Researcher: An arginine juts from a strand of our target, the phenylacetic acid degradation protein PaaD from Prevotellaceae, amid valines, histidines and glutamates.

The target sequence is: MMDTLTYFQSDRFINHIDARLVEAHEGYAKAVMTVAEHHLNGYGVCQGGALFTLADLAFAAAVNSHGISTLTTNASITYVKSARLGDRLTAEGHEVVNHHKMPFAEVRVCNQHQELLAVFTASGYRKEKHGERKG

The starting nanobody is: QVQLQESGGGLVQAGGSLRLSCAASGRTSSITAMGWFRQAPGTEREFVAAILTLLGITYYADSVKGRFTISIDKAKNTVYLQMNSLKPEDTAVYYCAAIDRSVRGRPWAYWGQGTQVTVSS

The predicted pose of the binder on its target:
Amino acid sequence: MMDTLTYFQSDRFINHIDARLVEAHEGYAKAVMTVAEHHLNGYGVCQGGALFTLADLAFAAAVNSHGISTLTTNASITYVKSARLGDRLTAEGHEVVNHHKMPFAEVRVCNQHQELLAVFTASGYRKEKHGERKG
Amino acid sequence: QVQLQESGGGLVQAGGSLRLSCAASGRTSSITAMGWFRQAPGTEREFVAAILTLLGITYYADSVKGRFTISIDKAKNTVYLQMNSLKPEDTAVYYCAAIDRSVRGRPWAYWGQGTQVTVSS
Repeated sequence: MMDTLTYFQSDRFINHIDARLVEAHEGYAKAVMTVAEHHLNGYGVCQGGALFTLADLAFAAAVNSHGISTLTTNASITYVKSARLGDRLTAEGHEVVNHHKMPFAEVRVCNQHQELLAVFTASGYRKEKHGERKG
Repeated sequence: QVQLQESGGGLVQAGGSLRLSCAASGRTSSITAMGWFRQAPGTEREFVAAILTLLGITYYADSVKGRFTISIDKAKNTVYLQMNSLKPEDTAVYYCAAIDRSVRGRPWAYWGQGTQVTVSS
């Protein structure tokens, strides 16, 4: 498996929304995105789906940081404050449960002023390779 | 730095209840989760329960779901583990732990000293 940063650099959807993974450690990840016009909804604020996608990137990187392929099985997001054109967003994911099969993590999305914009939680499912139980 | 102080462990008969407490002190403003792990002799430390400090979202290991309840008193920076319907297999050292968003690396950055819980038949 490619290292985590390299793997996510090839993600076509993430690249399409101009988000990027900037840091990944065991159980931790940080992703960034600057809000541009193509992120805006009809009210002129960042689409909630863009925030979700940014948070999902940080989640996926955090739980995949152990070298075991992990698929998201459920996710929930709570939107706290709108993100606006020009905001520089940071999503930071922390793995809360490093279960060999079903990890769980929280991601917080903040703007450049460290204001909380969204909180994301999700669980994953770790796939075994060639009968391996865990990494 | 954050310091975690556990209390409330002891000996209890099967079917009984026990409440653990963990007080956090020091630089606590960046703590995003608190939780409990346990370790029986000869085993790996296992996750028991966690609470996310902002929205109060809780998670439980399958083995304790429905019997244990985690809660937090944010004013006292104290997390509790109410353990009901205790079984001999719940016997372990219980550790409080915390996730600090300012510490890079592994999420569970701070750990208490542990408190022994013994459930007799």

Modeller: Every structure and outcome here is computed, not measured. Numbering is sequential along each chain, with no antibody scheme. That arginine is target R108.

Researcher: Do the nanobody replacements Y59->L and V103->R favour binding or disfavour it?

Modeller: They strongly favour it in the prediction, giving a new working design. In CDR2, Y59 meets only target F104, whereas leucine also reaches V96 and V97, plausibly fitting that hydrophobic patch better. In CDR3, position 103 goes from no steady contact to grazing target Y28 and H94. The credit can't be divided.

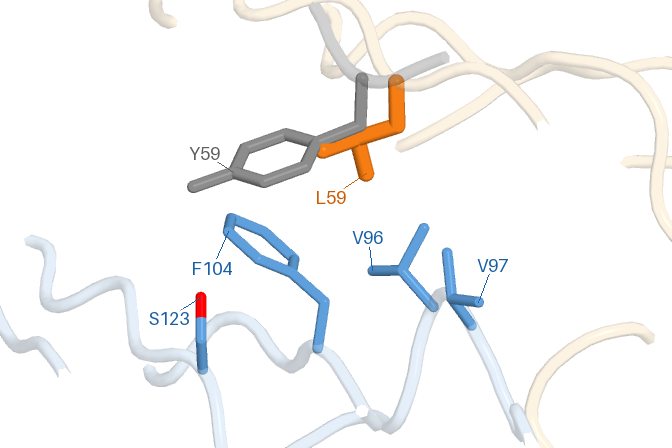
Y59->L beside target V96, V97 and F104, with the old side chain gray, the new orange and target residues blue. The close-ups each come from a single predicted structure, whose polar contacts are dashed; the text goes by what most predictions agree on, which may be fewer bonds.

Researcher: Is complex formation favoured by L52->K with W108->Y?

Modeller: It is predicted to be heavily disfavoured, with no reliable pose. Nanobody L52 lies against target V96 and E106, while W108 covers V96 and hydrogen-bonds to its backbone. Lysine may be costly to bury, and tyrosine may not reproduce tryptophan's bond.

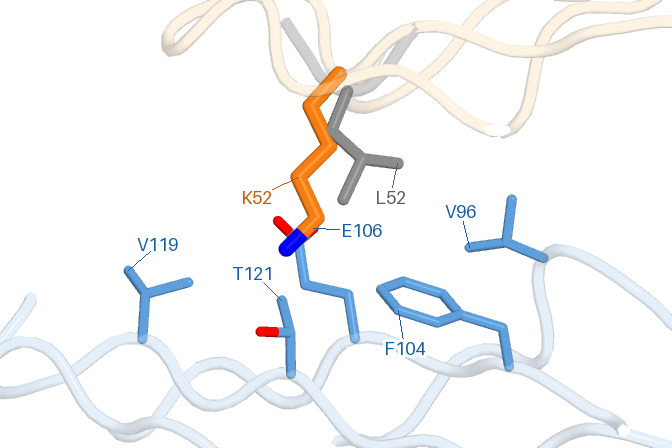
L52->K laid onto the earlier pose, near target V96, F104 and E106.

Researcher: True or false: D100->Q with R101->H would favour binding.

Modeller: True, as modelled, and both carry forward. Nanobody R101 holds a positive charge near target R108. Histidine, mostly neutral, keeps that contact and adds E92, probably easing repulsion. Where D100 only skims target H94, Q100 forms a backbone hydrogen bond. Nanobody S102 also gains a bond to E92.

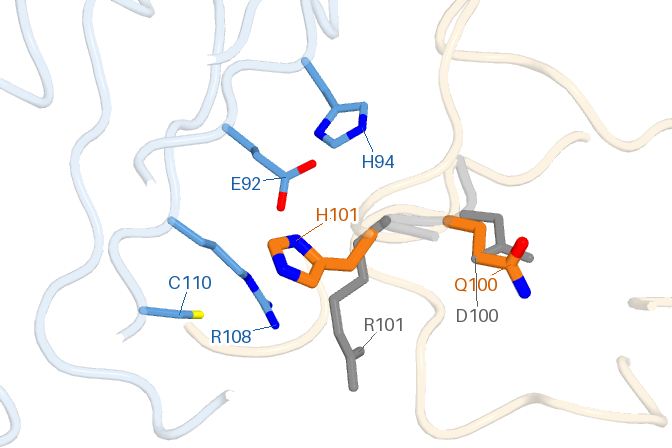
R101->H and D100->Q near target E92, H94 and R108.

Researcher: What do H101->Q and G105->D do to affinity?

Modeller: They sharply reduce predicted affinity, leaving the pose uncertain. Glutamine removes the ring resting on target E92 and R108. Nanobody G105 brushes target H25, E26 and Y28, so aspartate could crowd the loop or repel E26.

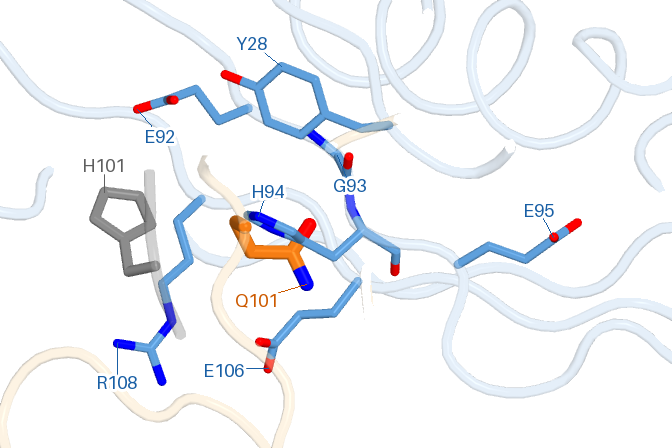
H101->Q laid onto the earlier pose, near target E92, H94 and R108.

Researcher: Do L59->I and I99->A favour binding?

Modeller: They strongly disfavour predicted binding. Isoleucine at 59 keeps target V96 and F104 but loses V97. Alanine at 99 appears too short to reach target H94 and V96 as I99 does. The pose shifts, and new contacts from nanobody L55 and H101 come with losses at T32, L52 and L54.

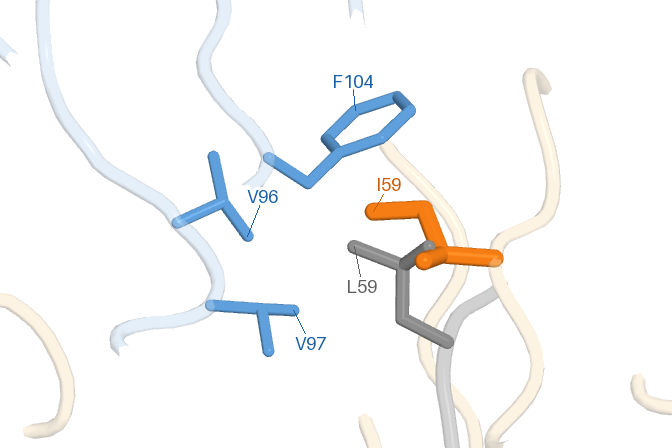
L59->I beside target V96, V97 and F104.

Researcher: Is complex formation favoured or disfavoured by T53->G with P107->L?

Modeller: Greatly disfavoured, by prediction, and no dependable pose emerges. Nanobody T53 hardly meets target R108, but P107 nestles against G27, H94 and E95. Leucine may fit that spot poorly, and both replacements could loosen their loops.

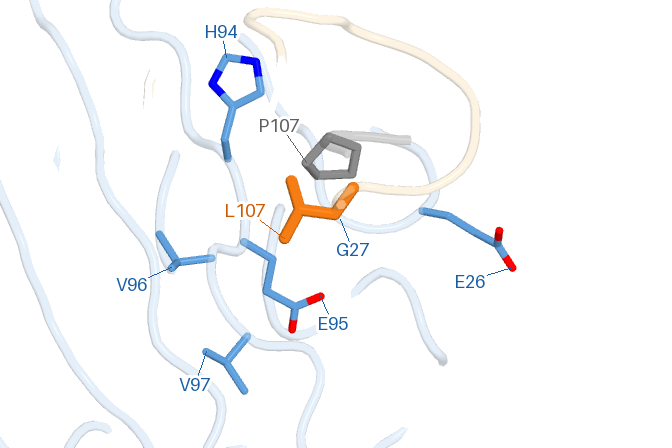
P107->L near target G27, H94 and E95.

Researcher: True or false: A50->V with S102->T would improve on the working design.

Modeller: False; predicted binding is much weaker. Valine turns a faint touch on target V96 into full contact, but nanobody L59 loses V96 and L52 loses target E106, which suggests crowding. T102 also lacks serine's hydrogen bond to target E92.

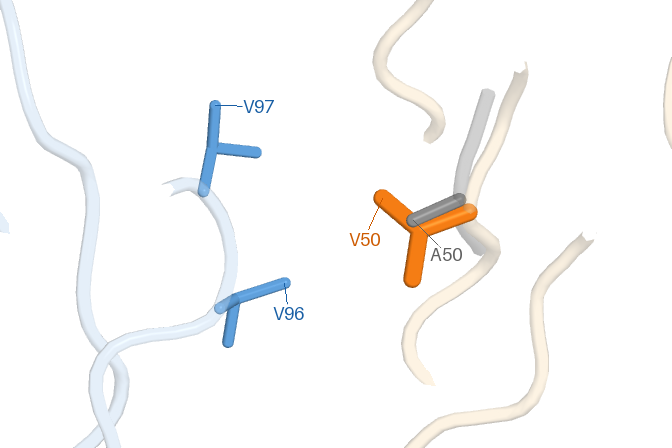
A50->V beside target V96 and V97.

Researcher: What happens to affinity with T32->S and L54->Y?

Modeller: It is predicted to rise, and both join the working design. In CDR1, serine keeps threonine's contact with target R108. At 54, leucine touches target R108 and V119, whereas tyrosine spans V80, L116 and V119. That broader hydrophobic cover may outweigh the contacts lost from nanobody H101 and S102 to E92, and some packing of R104 on target E23.

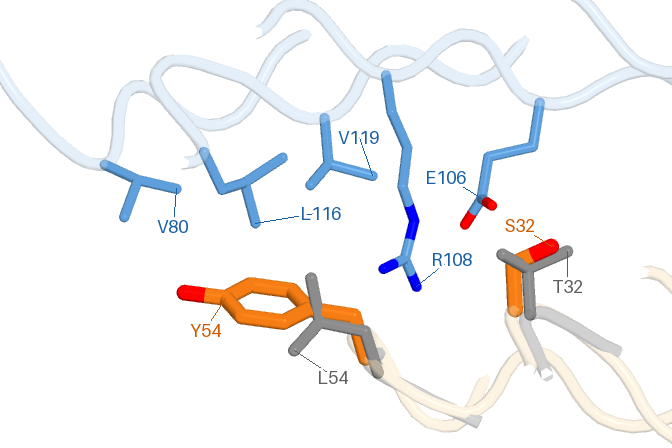
L54->Y and T32->S near target V80, R108, L116 and V119.

Researcher: Do S102->I and P107->R favour binding or disfavour it?

Modeller: They severely disfavour it in the model, which settles on no pose. Nanobody S102 now only grazes target E92, a polar neighbour for isoleucine. Arginine replaces the compact proline against target G27, H94 and E95, perhaps with too much bulk despite the nearby acid.

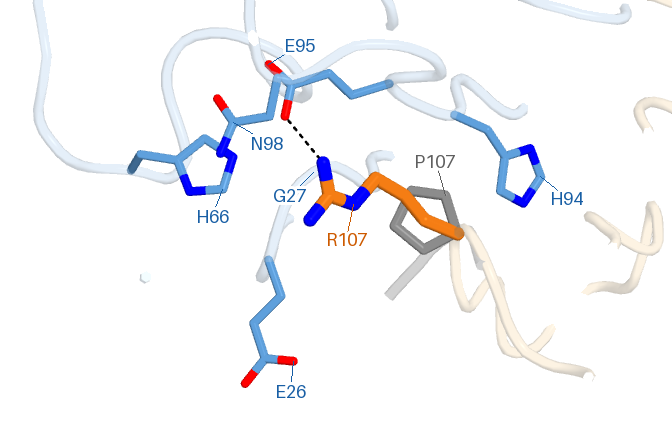
P107->R near target E26, G27, H94 and E95.

Researcher: Is complex formation favoured by Y54->H with R104->Q?

Modeller: It is expected to be strongly disfavoured, with no trustworthy pose. Histidine is smaller and more polar than the tyrosine covering target V80, L116 and V119. Nanobody R104 leans on target Y28 and forms a salt bridge with E23, which neutral glutamine cannot do. Either loss could be responsible.

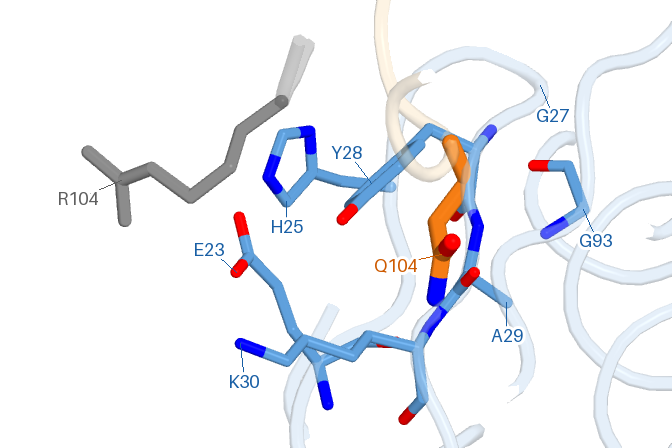
R104->Q laid onto the earlier pose, near target E23 and Y28.

Researcher: True or false: Y54->F with R106->K would favour binding.

Modeller: False; predicted binding is about the same, so the working design stays. Phenylalanine retains target V80, L116 and V119, suggesting the hydroxyl is dispensable. Lysine still touches target E26 but without arginine's salt bridge, while nanobody R104 regains packing on E23.

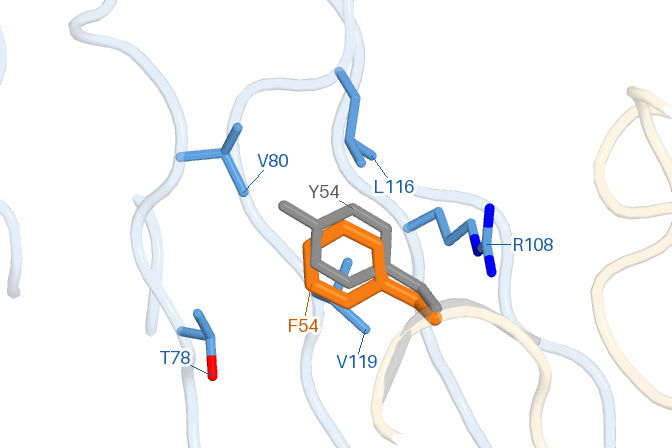
Y54->F beside target V80, L116 and V119.

Researcher: What does Y54->F do to affinity when paired with L59->F?

Modeller: The pair reduces predicted affinity. Both rings keep the old contacts, including target V96, V97 and F104 at position 59, but nanobody L52 loses target E106. Since F54 seems tolerated in the previous design, I suspect the bulk at 59, though the contacts explain little.

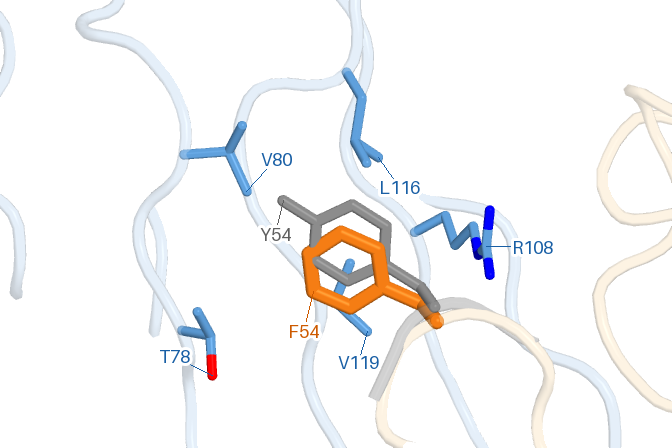
Y54->F near target V80, R108, L116 and V119.

Researcher: Do Y54->L and H101->R favour binding?

Modeller: These reversions disfavour predicted binding by a wide margin. Leucine keeps target V119 but gives up V80 and L116, and nanobody L55 loses V119. Arginine touches target R108 as histidine does, but brings like charges together again. Both effects probably contribute.

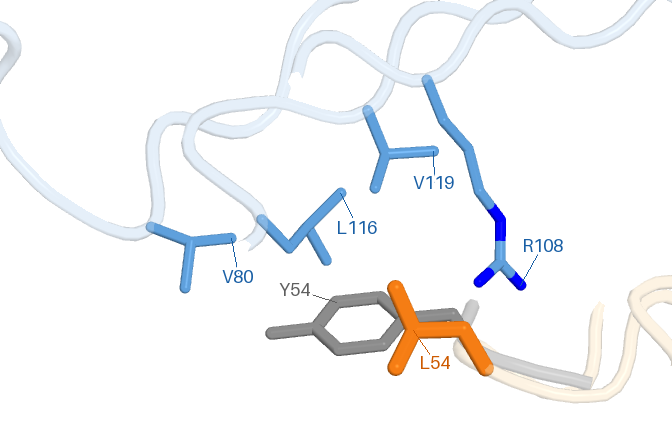
Y54->L near target V80, L116 and V119.

Researcher: Is complex formation favoured or disfavoured by L55->V with L59->I?

Modeller: Disfavoured, as computed. Valine keeps leucine's contact with target V119. Isoleucine holds target V97 and F104 but drops V96, although nanobody I57 gains F104. In both designs containing it, I59 misses part of the patch, perhaps because it branches closer to the backbone.

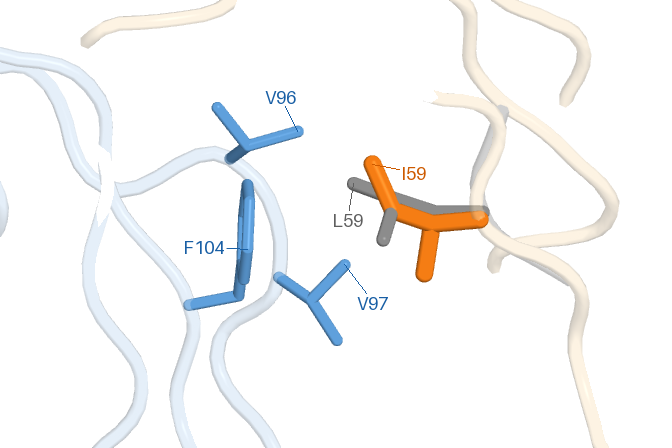
L59->I near target V96, V97 and F104.

Researcher: True or false: L55->T with P107->Q would favour binding.

Modeller: False; the model has them weakening it. The more polar T55 nearly loses target V119. Glutamine gives up proline's contact with target E95, keeps G27 and H94, adds Y28, and hydrogen-bonds to H94 and the E26 backbone. Nanobody S102 gains bonds too, while R103 loses its backbone bond to H94. The added bonds seemingly fail to repay lost packing or rigidity.

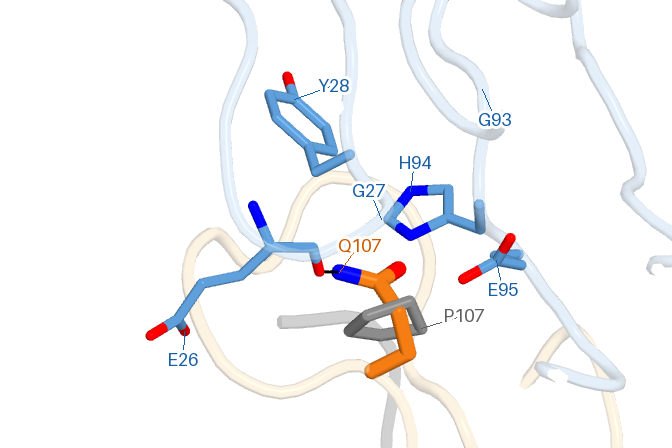
P107->Q near target E26, G27, Y28 and H94.

Researcher: Which design is best overall?

Modeller: The one carrying T32->S, L54->Y, Y59->L, D100->Q, R101->H and V103->R. It is predicted to bind far better than the start, with a confidently modelled interface.

Its sequence is: QVQLQESGGGLVQAGGSLRLSCAASGRTSSISAMGWFRQAPGTEREFVAAILTYLGITLYADSVKGRFTISIDKAKNTVYLQMNSLKPEDTAVYYCAAIQHSRRGRPWAYWGQGTQVTVSS

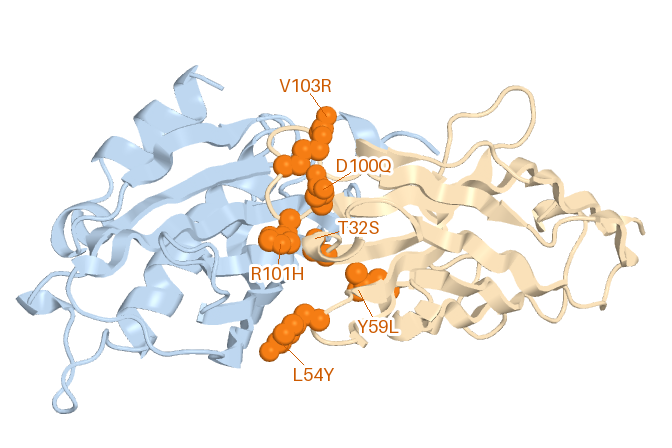
The final complex, with the target pale blue, the nanobody pale orange and side chains differing from the start as orange spheres.

Researcher: What does this target want from a binder?

Modeller: The predictions favour hydrophobic cover for its strands, although paired replacements make each preference an inference. Around target V96, V97 and F104, that comes from nanobody F47, L52, L59, I99 and W108, which also bonds to the V96 backbone. Target V80, L116 and V119 suit tyrosine or phenylalanine at 54, supported by L55.

In CDR3, they favour compact P107 against target G27, H94 and E95, and histidine at 101 beside target R108. Nanobody R104 and R106 pair with target E23 and E26, though lysine seems acceptable at 106.

They argue against positive charge beside target R108, extra bulk at nanobody 50 or 59, isoleucine at 59, shortening I99, replacing P107, and polar side chains at 52, 54 or 55 in place of those that cover the hydrophobic patches.